Engineer: The target is PBS lyase from Methanoculleus, possibly a single domain of it: MPTIDEIDTMRDARDVDGLIRALADPDEFVRSQAALSLGTLADPRAEEPLARVKSEDPSASVREAAATAHRWVVGRLREIEATR

The starting antibody Fv, with its heavy chain (HC) and light chain (LC) each numbered sequentially, is: VH: DVQLQESGPSLVKPSQTLSLTCSVTGDSVSRDDWSWIRKFPGNRLEYMGYVDRDGDTSYNPSLKSRISITRDTSKNQYYLDLNSVTTEDTATYYCANWNLQYWGQGTLVTVSA VL: DIVLTQSPATLSVTPGNSVSLSCRASQSVDQFLHWYQQKSHESPRLLIKFVSESASGIPSRFSGSGSGTDFTLSINSVETEDFGMYFCQQSMKEPSTFGGGTKLEIK

In silico complex, binder last:
């Protein structure tokens, strides 16, 4: 399971699949940081995982981070569609 | 392109409700989140709140008892209602999309007796 | 609320010189820090999102840097069209908040 530093490395390398896996980490701070990192990258693959975490995660702070991240991912998807 | 335009009264009396309309073109109001922001004299910006794509709202706690943001998807518009205004609510009001990339031109609302 | 403190309040510069504008957050906002320009009688214009990502159509002389709590907007070779107000904004925690602004004016 990744540390916080490894989450930052995944974000910088744009490792979306690694960050999605980190949404299941037992440590709520790892899950929260992974969610925020996915929001920064705004890759469409993160939409469904973030929606699930936003509603289902036992930690209120993780749900809040996932909600923030999810808004950015969804907004980015709509920007991509609007330019087609 | 997405365009937003505010409309409504420029003068409101204290204790009344300030009501503004944002007309959106180039996108559907139902597909995005839509915001209200205001700029006070002296250049202070305040994020007031938004209505999301599901119709749910989020409001700045400083305004929570007084603010309502609603939408009419058939008219492609969304609205600001601010109750019980005082002279401290005098500001330029902006509508904007979710990430504040597209802004309306702004409308000055003065609250004065 | 997360407080964003911008400095300096006013920055006088001769066109052609470079400047840096500071934004400091009262707690970490991670990468959710954005920059806006507002000229007189205009609406705010998004310049930089997520600390360093240029918005569409923004000249390359604008760049952003920083992380966590300390952020900088840099303008290389300021042009006369760049004078106006600059605001930072955080979007990590609700309510979203803005800095108090930096006025960029001609020296």
């Amino acid at each position: 399971m990744p540390t916080i530093d490894e989450i930052d490395t995944m974000r910088d390398a744009r490792d979306v699949d690694g960050l999605i896996r980190a949404l299941a980490d037992p440590d709520e701070f790892v899950r929260s940081q992974a969610a925020l990192s996915l929001g920064t990258l705004a890759d469409p693959r993160a939409e469904e995982p973030l929606a699930r975490v936003k509603s289902e995660d036992p930690s209120a702070s993780v749900r809040e981070a996932a909600a923030t991240a999810h808004r950015w991912v969804v907004g980015r998807l709509r920007e991509i569609e609007a330019t087609r | 392109d997405v365009q937003l335009q505010e409309s409504g009264p420029s003068l409101v009396k204290p204790s009344q409700t300030l009501s503004l309309t944002c007309s959106v073109t180039g996108d559907s109001v139902s597909r995005d989140d839509w915001s209200w922001i205001r700029k006070f004299p002296g250049n202070r910006l305040e994020y007031m709140g938004y209505v999301d794509r599901d119709g749910d709202t989020s409001y700045n706690p400083s305004l929570k008892s007084r603010i309502s943001i609603t939408r009419d998807t058939s008219k492609n518009q969304y609205y600001l209602d601010l109750n019980s205004v005082t002279t401290e609510d005098t500001a330029t009001y902006y509508c904007a999309n979710w990430n504040l990339q597209y802004w309306g031109q702004g409308t000055l609302v003065t609250v004065s007796a | 609320d997360i407080v964003l403190t911008q400095s300096p309040a006013t920055l006088s510069v001769t066109p052609g010189n470079s400047v840096s504008l500071s934004c400091r957050a009262s707690q970490s906002v991670d990468q959710f820090l954005h920059w806006y320009q507002q000229k007189s009688h205009e609406s705010p214009r998004l310049l930089i999102k997520f600390v360093s990502e240029s918005a569409s159509g923004i000249p390359s002389r604008f760049s952003g840097s920083g992380s966590g709590t300390d952020f900088t907007l840099s303008i290389n070779s300021v042009e006369t069209e760049d004078f106006g107000m600059y605001f930072c904004q955080q979007s990590m925690k609700e309510p979203s908040t803005f800095g108090g602004g930096t006025k960029l004016e001609i020296k």

Analyst: All the structures and outcomes here are a model's predictions, and none has been tested by experiment.

Engineer: The first mutant is HC W98->E. This CDR-H3 tryptophan rests against the target's R71, W72 and G75. What happens?

Analyst: It ranks far worse, so the starting design remains the template, the best design so far. The model cannot place the mutant with confidence. Swapping a large hydrophobic ring for a charge probably removes packing that holds the loop against the target helix.

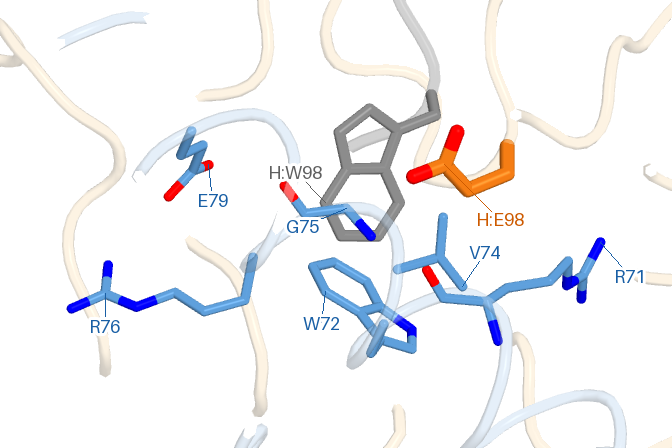
HC W98->E, with the old side chain in gray, the new one in orange, and target residues including R71, W72 and G75 in blue. Dashes in these pictures mark polar contacts in a single prediction; only those that persist from model to model count as bonds in the text.

Engineer: What about LC F50->L, in CDR-L2? The phenylalanine touches the target's T40 and W72.

Analyst: That ranks better and becomes the template. Leucine keeps both contacts, although HC D32 loses its salt bridge to target R78 and HC N99 leaves target W72. The contacts don't explain the gain, but a smaller hydrophobic side chain may fit more comfortably.

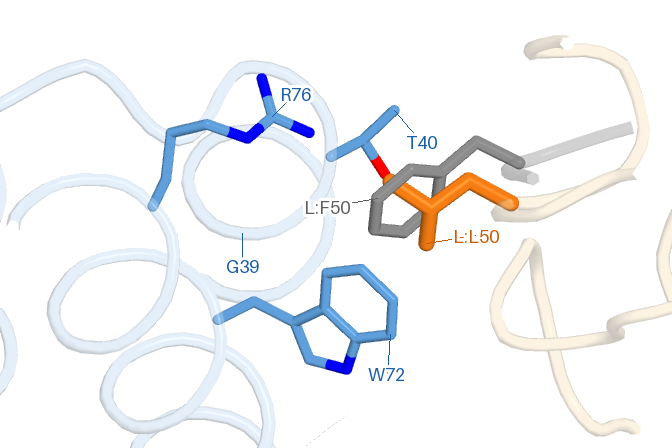
LC F50->L beside target G39, T40, W72 and R76.

Engineer: Next is HC W98->T + LC K93->G. In this template the tryptophan lies against target W72 and G75, and the CDR-L3 lysine against target E64.

Analyst: The pair is predicted to be harmful and is dropped. Threonine meets target R71 instead, glycine has no stable contact, and HC D33 loses its salt bridge to R71. New contacts from HC R31 and HC N99 apparently don't compensate. Either substitution could be responsible.

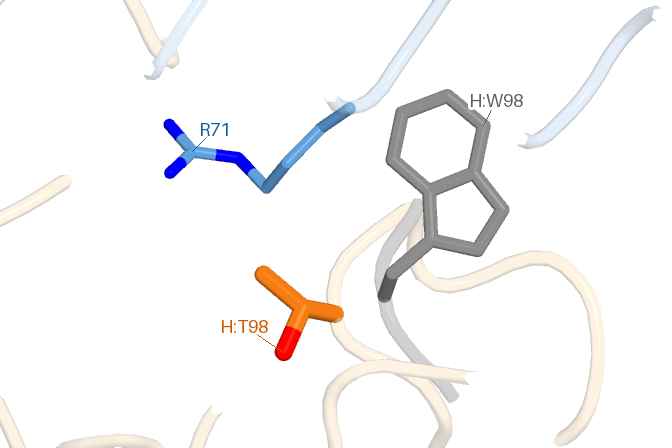
HC W98->T near target R71, with the old binder laid onto the new pose.

Engineer: How does LC F32->L fare? That CDR-L1 ring sits among the target's L36, G39, T68 and W72.

Analyst: By the model, it is far less likely to bind. Leucine reaches only T68, and LC M92 loses its backbone hydrogen bond to that residue, while salt bridges appear elsewhere. A broad ring seems necessary to span the helical surface from L36 to W72.

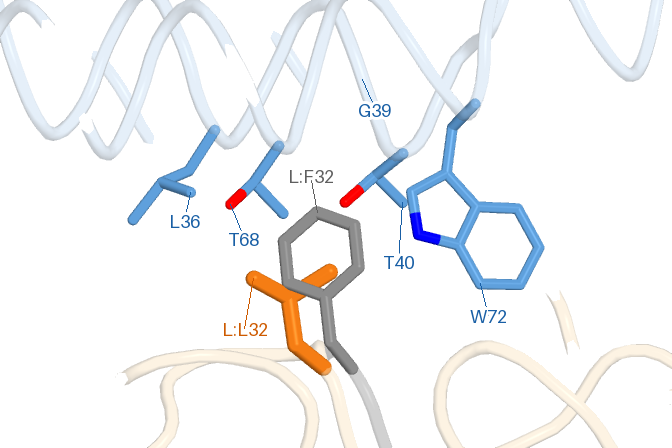
LC F32->L among target L36, G39, T40, T68 and W72.

Engineer: And HC D32->E, in CDR-H1, where the aspartate lies against target R78?

Analyst: It ranks about the same, so the template stays. Glutamate only grazes R78. It preserves the negative charge near the arginine, which may matter more than close packing.

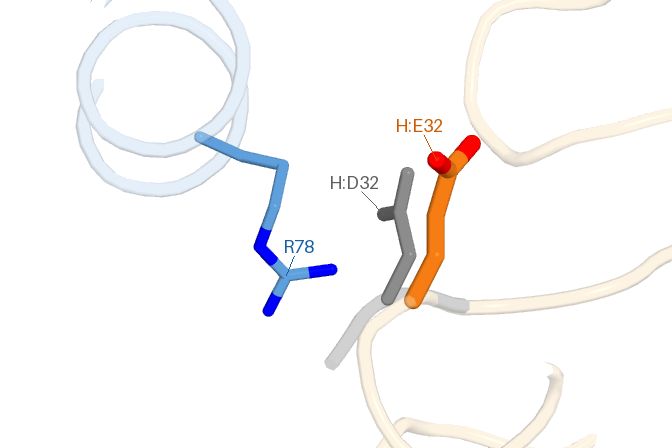
HC D32->E next to target R78.

Engineer: What does HC W98->I do, replacing the ring that touches target W72 and G75?

Analyst: It is predicted to be harmless but brings no gain, and the template keeps tryptophan. Isoleucine settles against target R71, which gains hydrogen bonds from HC Y50 and HC N99, while some LC contacts are lost. Given the glutamate result, hydrophobic bulk may count for more here than the ring itself.

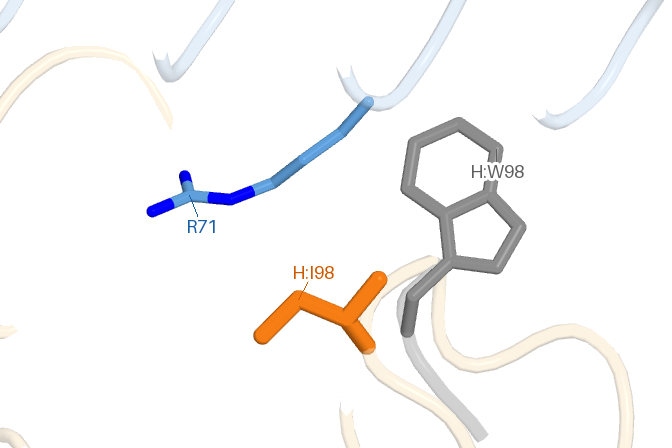
HC W98->I near target R71, with the old binder superimposed on the new pose.

Engineer: Now HC R31->L + LC A55->V. The CDR-H1 arginine hydrogen-bonds through its backbone to target R78, and the CDR-L2 alanine has no consistent contact.

Analyst: This mutant is more likely to bind, by the model, and both substitutions enter the template. Leucine retains the backbone bond and also leans on R78, while valine stays clear of the target. Removing a positive charge beside R78 could help, but neither substitution is tested alone, so the credit can't be assigned.

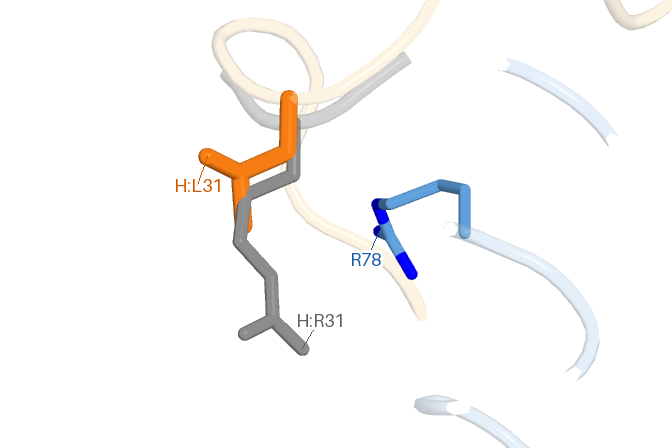
HC R31->L beside target R78.

Engineer: What about the reversal, LC L50->F? The leucine currently touches just W72 on the target.

Analyst: It ranks worse, and leucine stays. Phenylalanine reaches target T40 and R76 as well as W72, so touching more residues need not mean a better fit. The ring may crowd this spot.

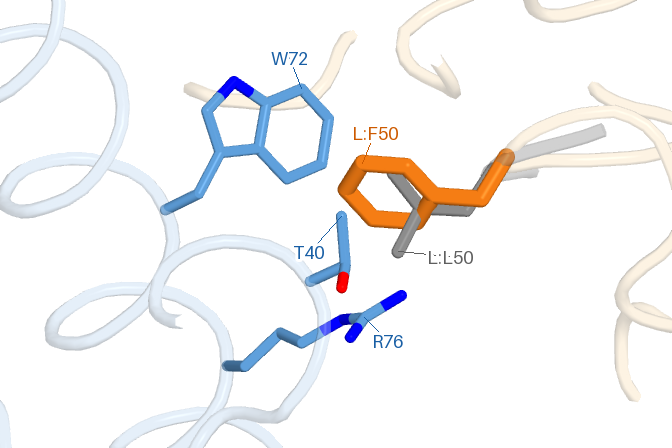
LC L50->F with target T40, W72 and R76.

Engineer: Then LC F32->Y. Here the phenylalanine contacts target L36, G39, T40, T68 and W72.

Analyst: The mutant ranks far better and is the new template. Tyrosine keeps most of that packing and adds a hydrogen bond to the backbone of L36. Nearby, LC Q31 picks up target R11, and LC L50 regains T40. The hydroxyl probably anchors a ring that already suits the site, since it can donate a hydrogen bond to a backbone carbonyl and phenylalanine cannot.

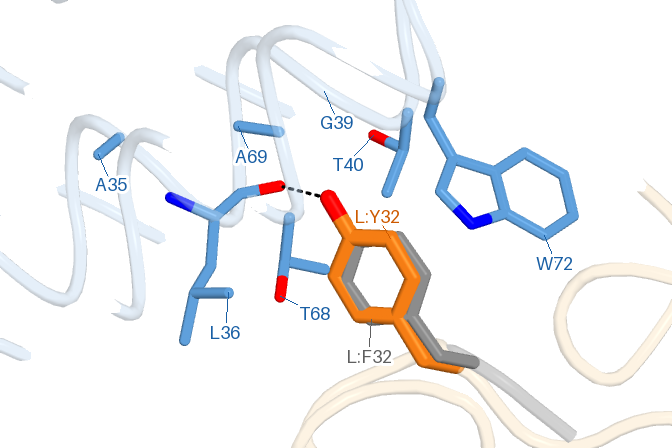
LC F32->Y amid target residues including L36, T40, T68 and W72.

Engineer: How about HC L31->F? The leucine's contact is now its backbone hydrogen bond to target R78.

Analyst: The ranking is essentially unchanged, and leucine is retained. Phenylalanine makes the same bond and rests against R78. A backbone bond is available to either residue, and the extra packing seems to add little.

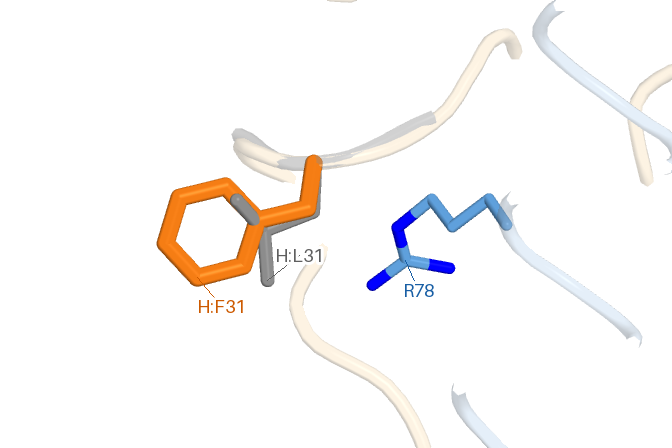
HC L31->F alongside target R78.

Engineer: Next, LC L50->D + LC E53->Y, both in CDR-L2. The leucine touches target T40 and W72, and the glutamate forms a salt bridge with target R76.

Analyst: Together they are predicted to be very harmful. Aspartate hydrogen-bonds to W72 in place of the packing, and tyrosine finds no lasting partner. LC D30 gains a salt bridge to target R11, but losing both a hydrophobic contact and the R76 pairing probably outweighs it. This mutant can't separate those costs.

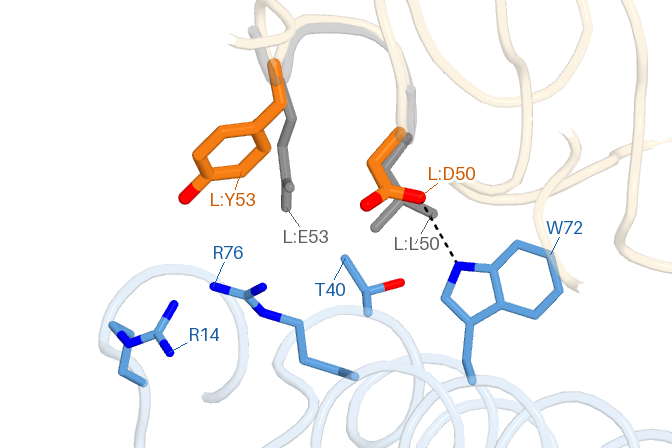
LC L50->D + LC E53->Y near target R14, T40, W72 and R76.

Engineer: What if that leucine against target T40 and W72 changes alone, as LC L50->Y?

Analyst: The model makes it far less likely to bind. No reliable pose emerges, so there are no contacts to interpret. If phenylalanine is already a tight fit, an added hydroxyl may be harder still to accommodate.

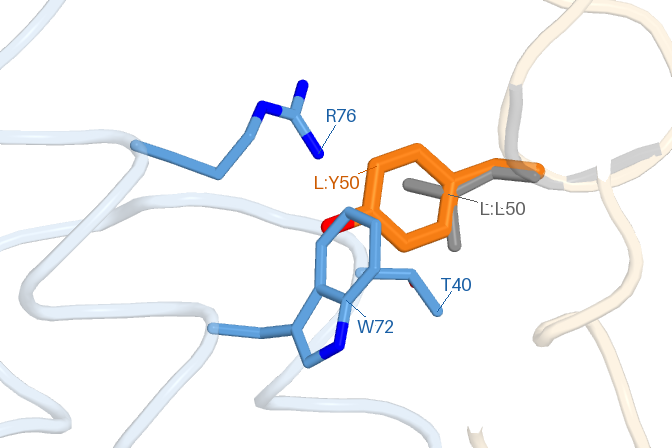
LC L50->Y laid onto the earlier design's pose, with target T40, W72 and R76.

Engineer: And LC L50->S, at the same contact with target T40 and W72?

Analyst: That ranks far worse. Serine only brushes W72, and LC Y32 trades its packing against T40 for a hydrogen bond to that residue's backbone. A small polar side chain probably leaves uncovered the surface that leucine fills.

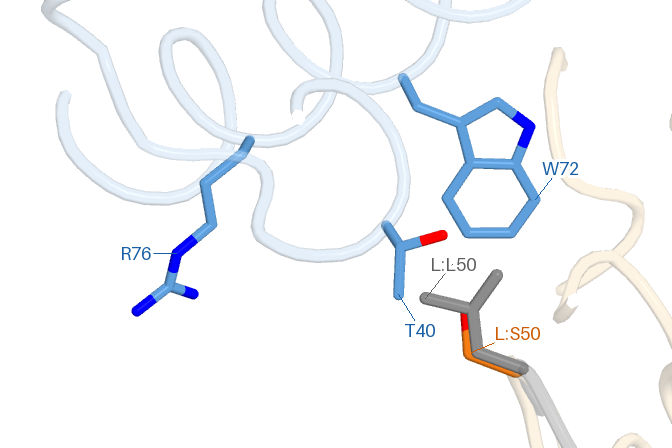
LC L50->S beside target T40, W72 and R76.

Engineer: LC L50->F comes up again, now with LC Y32 in place and the leucine touching target T40 and W72. How does it do?

Analyst: It ranks worse on this template too. Phenylalanine keeps both contacts and HC N99 gains one with W72, but the framework residue LC K49 loses its salt bridge to target E79. The series suggests a site suited to a medium-sized aliphatic side chain.

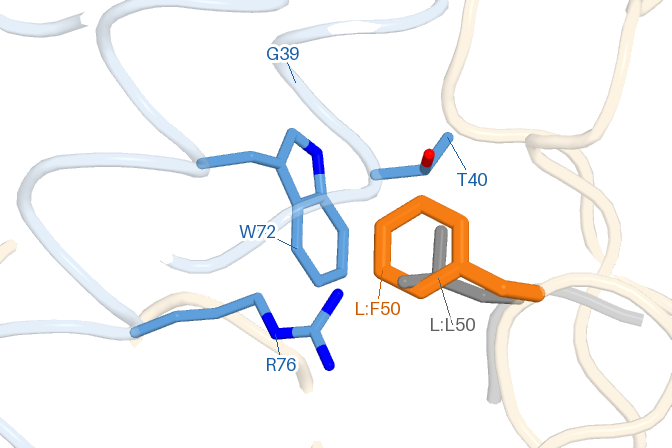
LC L50->F near target G39, T40, W72 and R76.

Engineer: What about LC Y32->D? The tyrosine hydrogen-bonds to the backbone of target L36 and nestles against L36, T40, T68 and W72.

Analyst: The substitution is predicted to be very harmful, and the model finds no convincing arrangement for the complex. Aspartate is probably too short to span that surface, and burying its charge there would be costly.

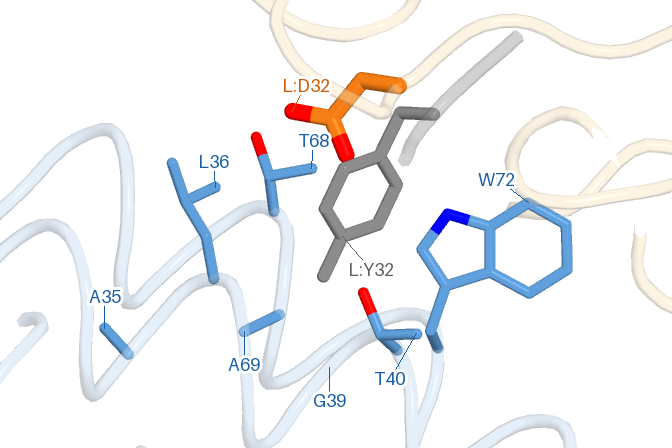
LC Y32->D among target residues including L36, T40, T68 and W72.

Engineer: Now HC W98->N. In this template the tryptophan lies along target W72, G75, R76 and E79, hydrogen-bonds to E79, and bonds to R71 through its backbone.

Analyst: By the model, this mutant is less likely to bind. Asparagine engages only R71, touching it and hydrogen-bonding to its backbone, and HC D33 loses its salt bridge to that arginine. Since isoleucine was tolerated on an earlier template, the likely problem is lost hydrophobic bulk.

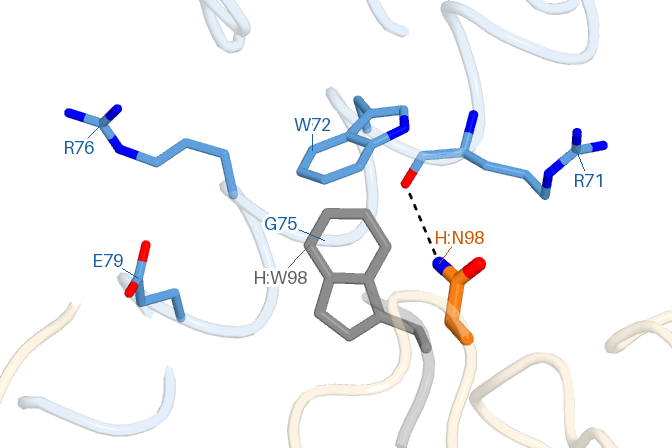
HC W98->N with target R71, W72, G75, R76 and E79.

Engineer: What does LC S91->H do? This CDR-L3 serine makes only glancing contact with target T68 and W72.

Analyst: It ranks worse, so serine stays. Histidine just skims T68, while HC W98 shifts from target G75 and R76 toward R71, and LC Q31 loses target R11. The larger side chain may disturb its neighbours without adding a useful contact of its own.

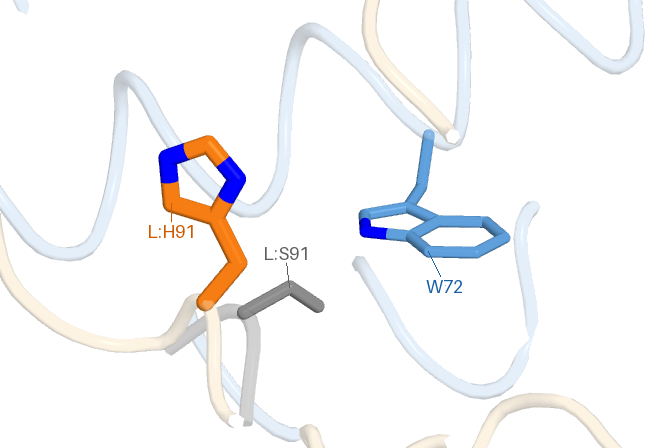
LC S91->H next to target W72.

Engineer: And HC L31->K + LC S91->L? The leucine has its backbone bond to target R78, and the serine lightly touches target T68 and W72.

Analyst: The combination ranks far worse. Lysine keeps the backbone bond and lies against R78, and the new leucine meets W72. However, HC W98 loses target R76 and LC L50 loses target T40. Positive charge beside R78 and crowding around W72 are both plausible causes, and the pair doesn't distinguish them.

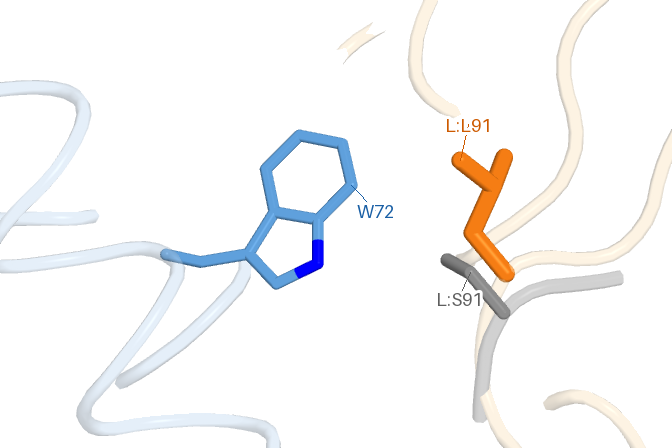
LC S91->L beside target W72.

Engineer: Which design is best overall?

Analyst: The one carrying HC R31->L + LC F32->Y + LC F50->L + LC A55->V. It ranks far better than the start, and its interface is predicted with confidence. Its sequence is: VH: DVQLQESGPSLVKPSQTLSLTCSVTGDSVSLDDWSWIRKFPGNRLEYMGYVDRDGDTSYNPSLKSRISITRDTSKNQYYLDLNSVTTEDTATYYCANWNLQYWGQGTLVTVSA VL: DIVLTQSPATLSVTPGNSVSLSCRASQSVDQYLHWYQQKSHESPRLLIKLVSESVSGIPSRFSGSGSGTDFTLSINSVETEDFGMYFCQQSMKEPSTFGGGTKLEIK

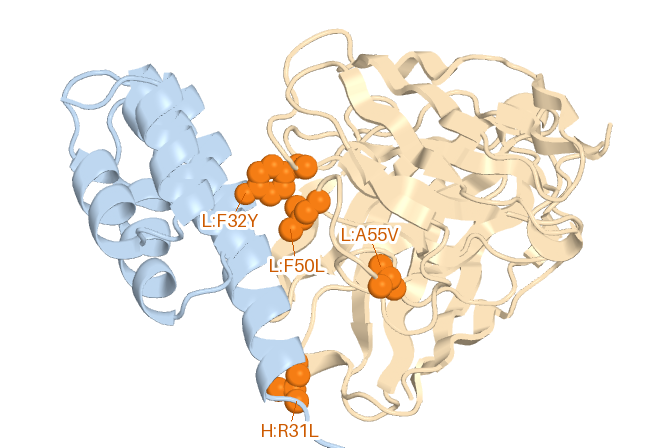
The whole final complex, with the target in pale blue, the binder in pale orange and the side chains that differ from the start as orange spheres.

Engineer: So what does this target want from a binder?

Analyst: The predictions favor well-fitted hydrophobic side chains around the target's W72. LC position 32 does best with tyrosine, whose ring spans target L36, T40, T68 and W72 while its hydroxyl bonds to the L36 backbone. LC position 50 prefers leucine against T40 and W72. HC position 98 seems to need hydrophobic bulk, with tryptophan retained and isoleucine comparable on an earlier template.

Around that core, acidic residues meet the target's arginines: HC D27 and HC D32 pair with R78, HC D33 with R71, and LC E53 with R76. LC K49 pairs with target E79. These are modelled contacts whose individual worth is not isolated. HC position 31 bonds through its backbone and accepts leucine or phenylalanine.

The predictions argue against charged or small polar residues in the core, leucine at LC position 32, aromatic rings at LC position 50 and bulky replacements for LC S91. More tentatively, since the evidence comes from paired substitutions, they favor keeping positive charge away from the target's R78.